# Changing a minibinder against a YcxB-like protein

The target is the YcxB-like protein domain-containing protein from Cytobacillus.

Target sequence: MELIASLTYIKVVRKIDWNVQKYEEIESEIKLFDEKIIWSEDEIDIQAVFDISFRESKKKLGTLYLHTNRGVYPFYMKDVPKHFIEQYRNLIKK

Starting binder sequence: QSIAAVERRLKNRLLAAGKPAQAEQLARHFRRWVALADRVEPDDELSDEQVAALGRVTDRLLAQQ

A model of the two together, with the target as the first chain:
Amino acid sequence: MELIASLTYIKVVRKIDWNVQKYEEIESEIKLFDEKIIWSEDEIDIQAVFDISFRESKKKLGTLYLHTNRGVYPFYMKDVPKHFIEQYRNLIKK
Amino acid sequence: QSIAAVERRLKNRLLAAGKPAQAEQLARHFRRWVALADRVEPDDELSDEQVAALGRVTDRLLAQQ
């Protein structure tokens, strides 16, 4: 299984510090392999992904969406993921 | 085109092809996507890329048995 492309996205995690809940933004990676897309502790087969799209926001982070047979997964990111999407499209082009 | 208009058009393609289960799956996909997208009004328009992506979702559903 070969890594083709990778992106940094922003994920919000909950922390408990002295009985106070806090929310923290951390950077994580979504990775495109030839047979799977993997992020954090999750993965999905390429065959289950219908398409990938990106929506820019005027105020803040843009959002990459995985459209899958399990639903939609959002990934918030600072950069436009042109290369990642291009590599995905090349991978599934037949 | 608005989100509602795109959903209606794509759902109708599936119904016209005799695929009501897939039309319901498309409707669930839209509802989940709208719930995750930032505040979207009925008259908001989708980018051409987003319309194309949802068209590909529909094409994949059309291809199912």

The structures and binding changes described here were all computed, not measured.

## Q64->L

The first variant changed Q64->L, in the binder's tail, and predicted binding was essentially unchanged. Neither side chain held a steady contact with the target. The starting design remained the parent, the best design so far and the basis for the next variant.

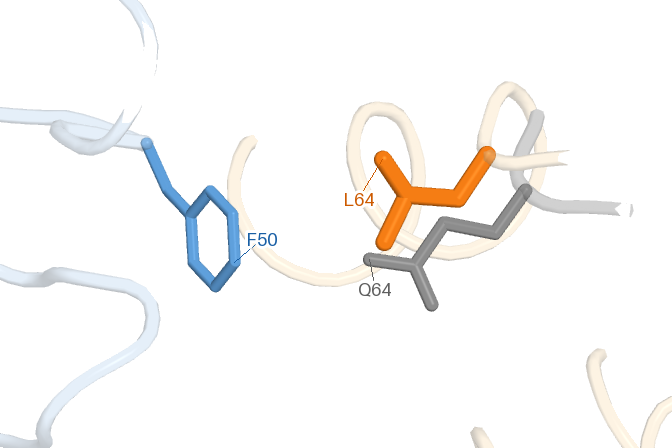
Q64->L with target F50, showing the old side chain in gray, the new one in orange and the target in blue. Here and below, any dashes link polar atoms that lie close in one sampled model; the text follows the consensus of the predictions, so the two can differ.

## L36->F

L36->F, in the binder's second helix, was inferior by the score. Leucine had rested against target V72 and P74, while the phenylalanine variant could not be placed reliably. The rigid ring may have been too bulky for this spot.

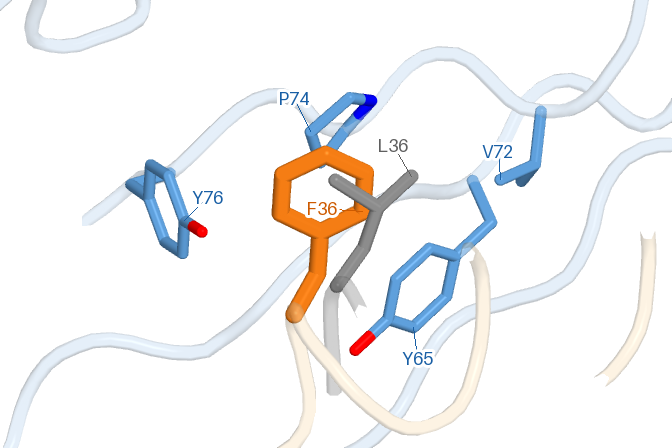
L36->F with target Y65, V72, P74 and Y76.

## W33->F

With W33->F, also in the second helix, predicted binding improved. Phenylalanine lay against target Y65, H67 and V72, just as tryptophan had. Since the partners were the same, the smaller ring presumably fitted this largely aromatic patch more comfortably. This variant became the parent.

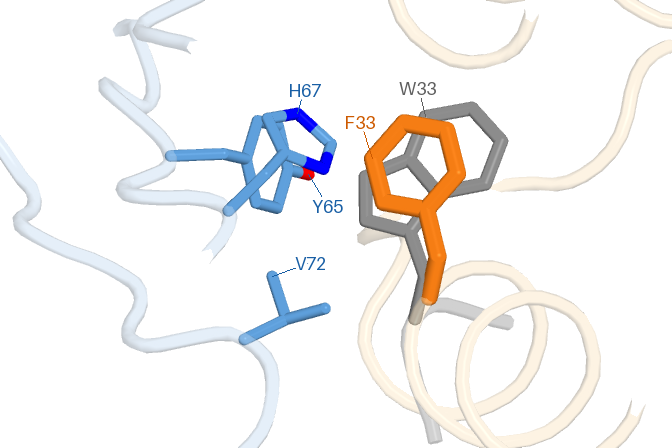
W33->F with target Y65, H67 and V72.

## L36->S

L36->S made the binder less likely to bind, by the model. Serine kept the contact with target P74 and gained a backbone hydrogen bond to target Y76, while binder A37 met target Y65. However, leucine's contact with target V72 was lost. Together with the phenylalanine result, this suggested a preference for a medium-sized hydrophobic side chain.

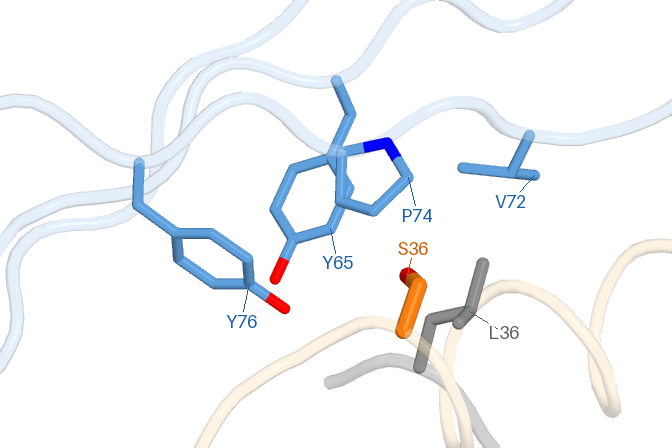
L36->S with target Y65, V72, P74 and Y76.

## H29->Q

Changing H29->Q in the second helix sharply reduced predicted binding. Histidine had hydrogen-bonded to target H67 and nestled against both it and target V72. With glutamine, the model found no convincing arrangement of the complex. Glutamine can form hydrogen bonds too, so the flat ring's shape probably mattered.

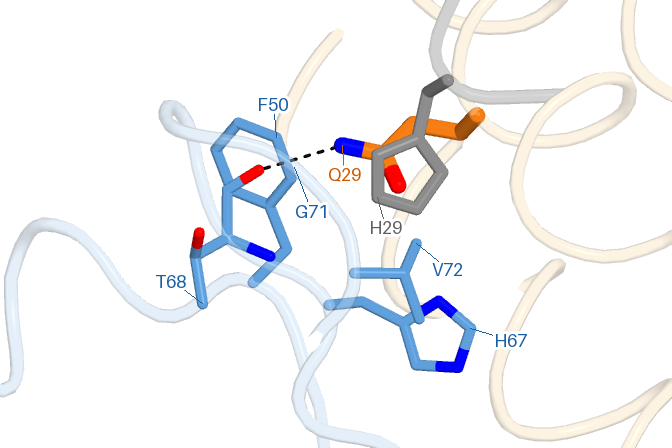
H29->Q with target F50, H67, T68, G71 and V72.

## Q64->I

Back in the tail, Q64->I was inferior to the parent by the score. Glutamine had only grazed target F50, and isoleucine made no lasting contact. Such marginal contacts did not explain why isoleucine cost something when leucine had not.

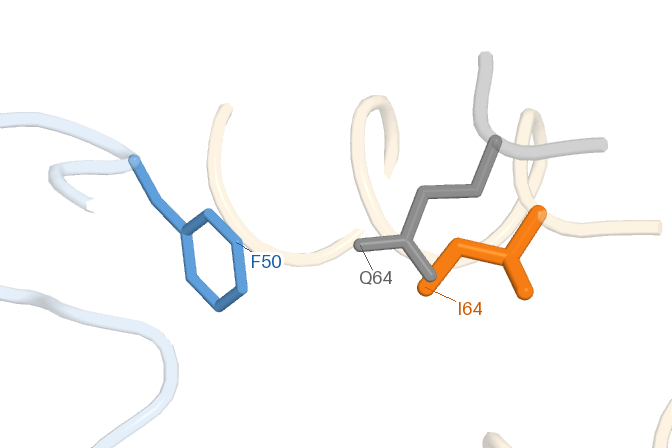
Q64->I with target F50.

## V57->F

V57->F, in the third helix, left the binder far less likely to bind, by the model. Valine had sat against target F50 and H67, whereas the variant had no dependable placement. An aromatic ring might suit those neighbors chemically, but there was probably too little room for one.

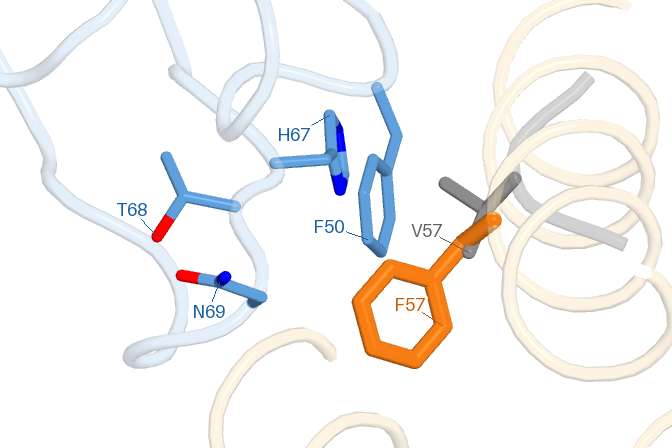
V57->F with target F50, H67, T68 and N69.

## R32->E

R32->E reversed a charge in the second helix, and predicted binding improved greatly. In the parent, arginine had simply leaned on target V72. Glutamate contacted both G71 and V72 of the target and hydrogen-bonded to the V72 backbone. Farther along, binder A37 and E41 gained backbone hydrogen bonds to target R55.

A carboxylate can accept a hydrogen bond from a backbone amide, and the shorter side chain may have let the helix settle more snugly. This variant became the parent.

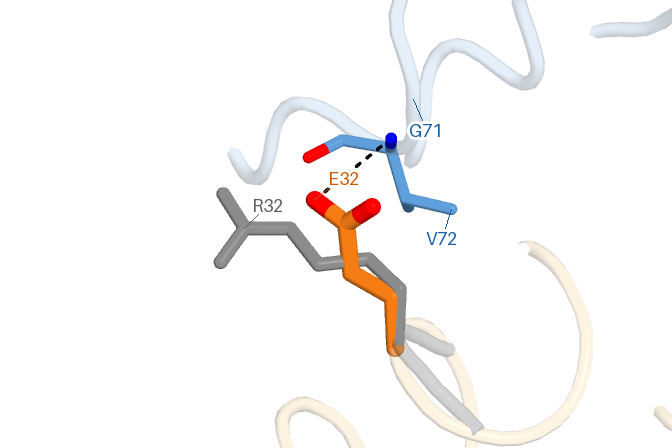
R32->E with target G71 and V72.

## F33->N

The F33->N variant was far inferior by the score. Phenylalanine had covered target Y65, H67 and V72, and with asparagine the binder's position became uncertain. A small polar amide probably could not replace the broad nonpolar face that either phenylalanine or tryptophan offered.

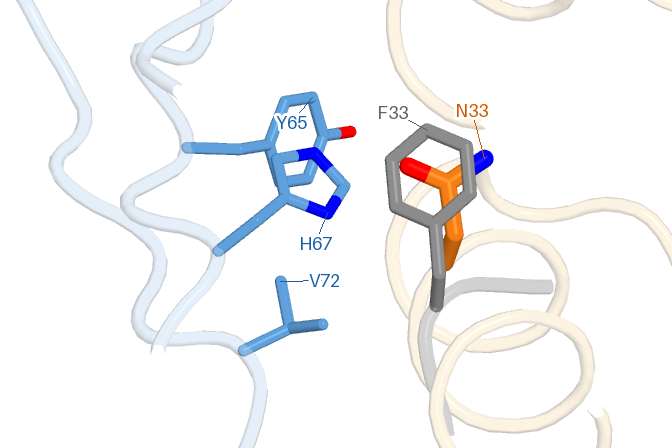
F33->N with target Y65, H67 and V72.

## R39->E

R39->E, a charge reversal late in the second helix, reduced predicted binding. Arginine had only brushed target K60, while glutamate touched and hydrogen-bonded to target S57. However, binder A37 and E41 lost their backbone hydrogen bonds to target R55, which may have outweighed the local gain.

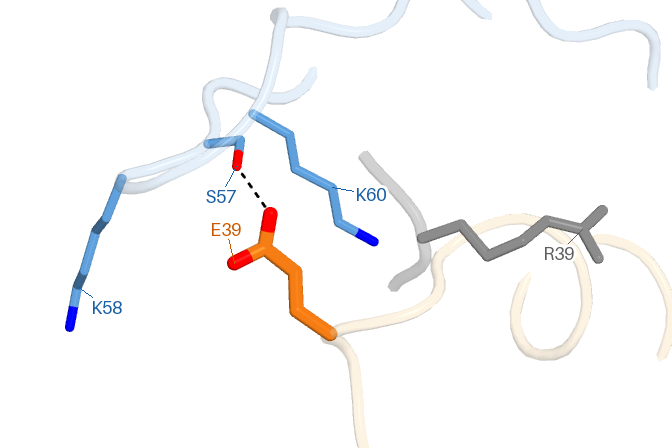
R39->E with target S57, K58 and K60, the old binder overlaid on the new pose.

## A37->Q

A37->Q, in the second helix, left predicted binding about the same. Alanine's backbone hydrogen bond to target R55 gave way to hydrogen bonds from glutamine to target R55 and Y65. Binder L36 also reached Y65, but binder E41 lost its backbone bond to R55. The gains and losses apparently balanced, and the parent was kept.

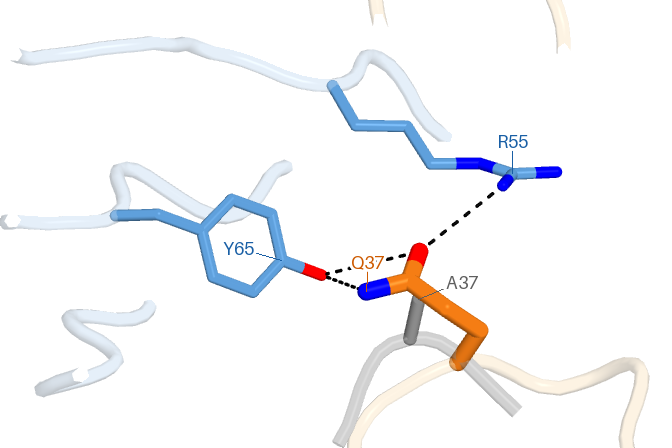
A37->Q with target R55 and Y65.

## E41->K

With E41->K, in the loop after the second helix, the binder was less likely to bind, by the model. Lysine found no stable partner, and the backbone hydrogen bonds from binder positions 37 and 41 to target R55 disappeared. A positive charge may have been unwelcome near a target stretch carrying R55, K58 and K60.

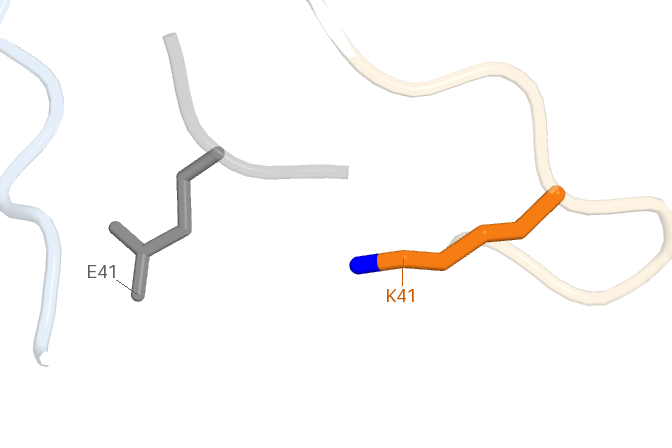
E41->K, the old binder overlaid on the new pose, with no target residue near enough to draw.

## R60->N

Predicted binding was reduced by R60->N in the third helix. Arginine had lain against target F50 and hydrogen-bonded to the backbone of target V49 and F50. Asparagine still touched F50 but made neither bond, probably for lack of reach. The binder also shifted, separating its E32 from target G71 and breaking the backbone bonds from its A37 and E41 to target R55.

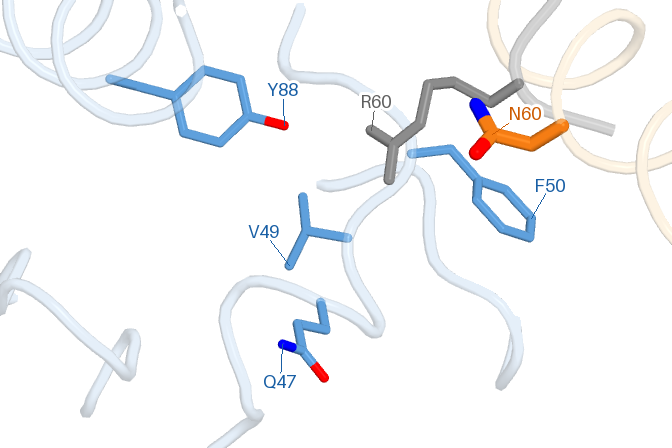
R60->N with target Q47, V49, F50 and Y88.

## Q50->M

Q50->M, early in the third helix, was superior by the score. Glutamine had made only glancing contact with target R55, whereas methionine settled against it. Binder E41 also gained a hydrogen bond to target S57. Arginine has a hydrocarbon stem beneath its charged tip, which may explain why a flexible nonpolar neighbor suited it. This variant became the parent.

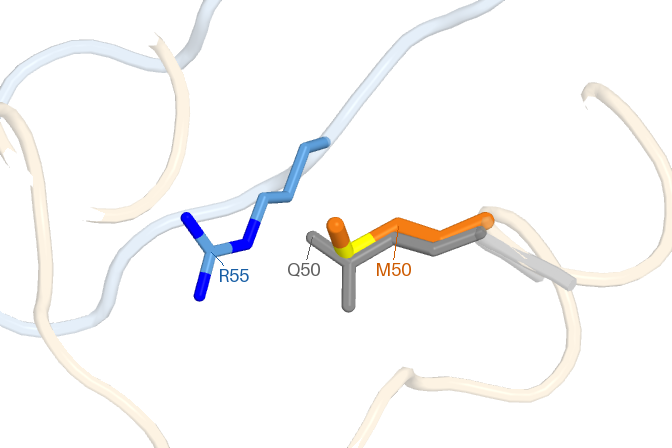
Q50->M with target R55.

## F33->Y

The F33->Y variant was about as likely to bind as the parent, by the model. Tyrosine met the same target residues, Y65, H67 and V72. The shared ring seemed to do the work, with the hydroxyl adding no clear benefit, and phenylalanine stayed.

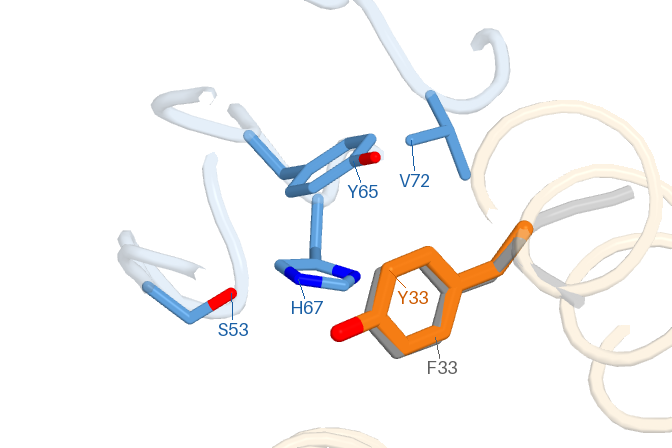
F33->Y with target S53, Y65, H67 and V72.

## D43->E

After D43->E, in the loop between the second and third helices, predicted binding was effectively unchanged. Both acids only skimmed target R55, so the extra length brought no new interaction. The change was not kept.

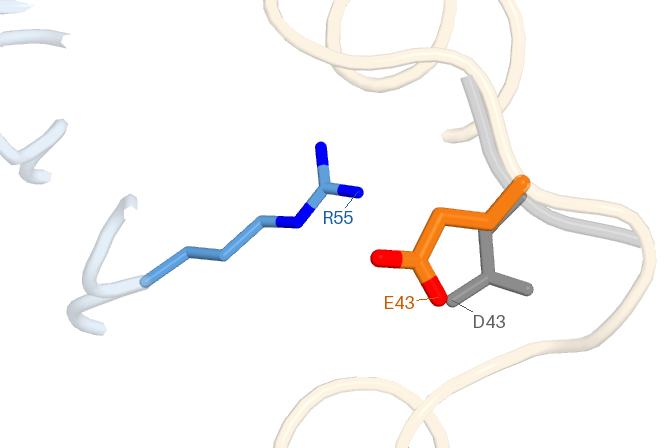
D43->E with target R55.

## A37->E

A37->E greatly reduced predicted binding. Alanine had touched target R55 and made a backbone hydrogen bond to it. Glutamate lay against target R55 and Y65, forming a salt bridge with the first and a hydrogen bond with the second, and binder L36 also met Y65.

Elsewhere, binder V40 lost its backbone hydrogen bond to target K60 and its contact with target Y76, and binder E41 lost its backbone bond to R55. Accommodating glutamate may have dislodged the end of the helix, at a cost the salt bridge could not repay. Glutamine had been tolerated here, but it was uncharged and was tried in an earlier parent.

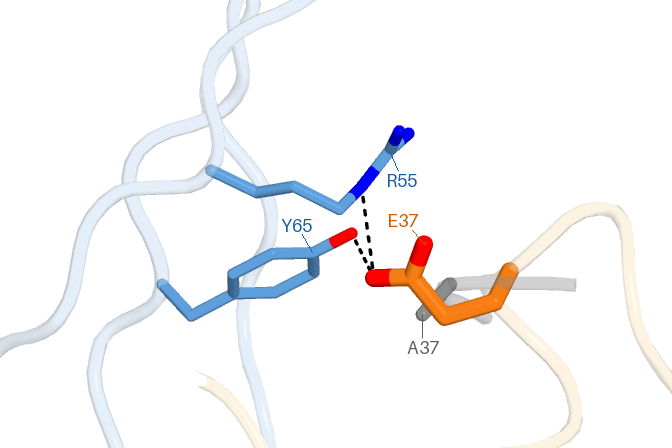
A37->E with target R55 and Y65.

## W33->F, R32->E and Q50->M together

The best design carried W33->F, R32->E and Q50->M. It was far superior to the start by the score, and its interface was predicted with confidence.

Final binder sequence: QSIAAVERRLKNRLLAAGKPAQAEQLARHFREFVALADRVEPDDELSDEMVAALGRVTDRLLAQQ

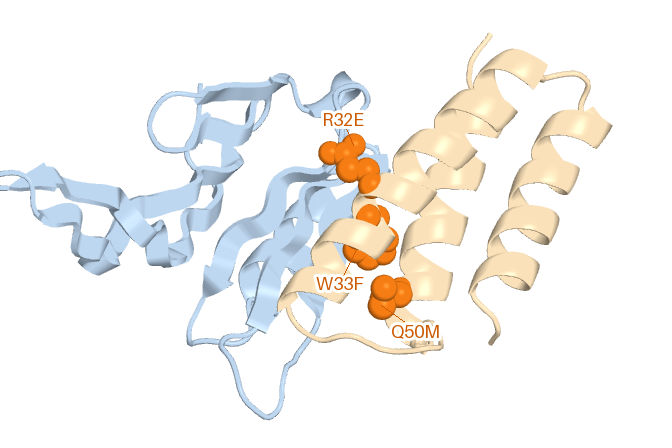
The final complex, with the target in pale blue, the binder in pale orange and the changed side chains as orange spheres.

## What this target wants from a binder

In the binder's second helix, the predictions favored phenylalanine or tyrosine at 33, against target Y65, H67 and V72. Around that ring they preferred histidine at 29 for target H67, glutamate at 32 for the target's V72 backbone, and a medium-sized hydrophobic leucine at 36 for target V72 and P74.

In the third helix, they favored methionine at 50 beside target R55, compact valine at 57 against target F50 and H67, and arginine at 60 to reach the target's backbone. Alanine at 37, arginine at 39 and glutamate at 41 went with intact backbone hydrogen bonds to target R55.

The predictions argued against bulky rings at binder positions 36 and 57, small polar residues at 33, 36 and 60, glutamine at 29, lysine at 41, and glutamate at 37 or 39. Hydrophobic changes at 64 offered nothing. Even a new hydrogen bond or salt bridge brought no predicted gain when neighboring backbone contacts were lost along with it.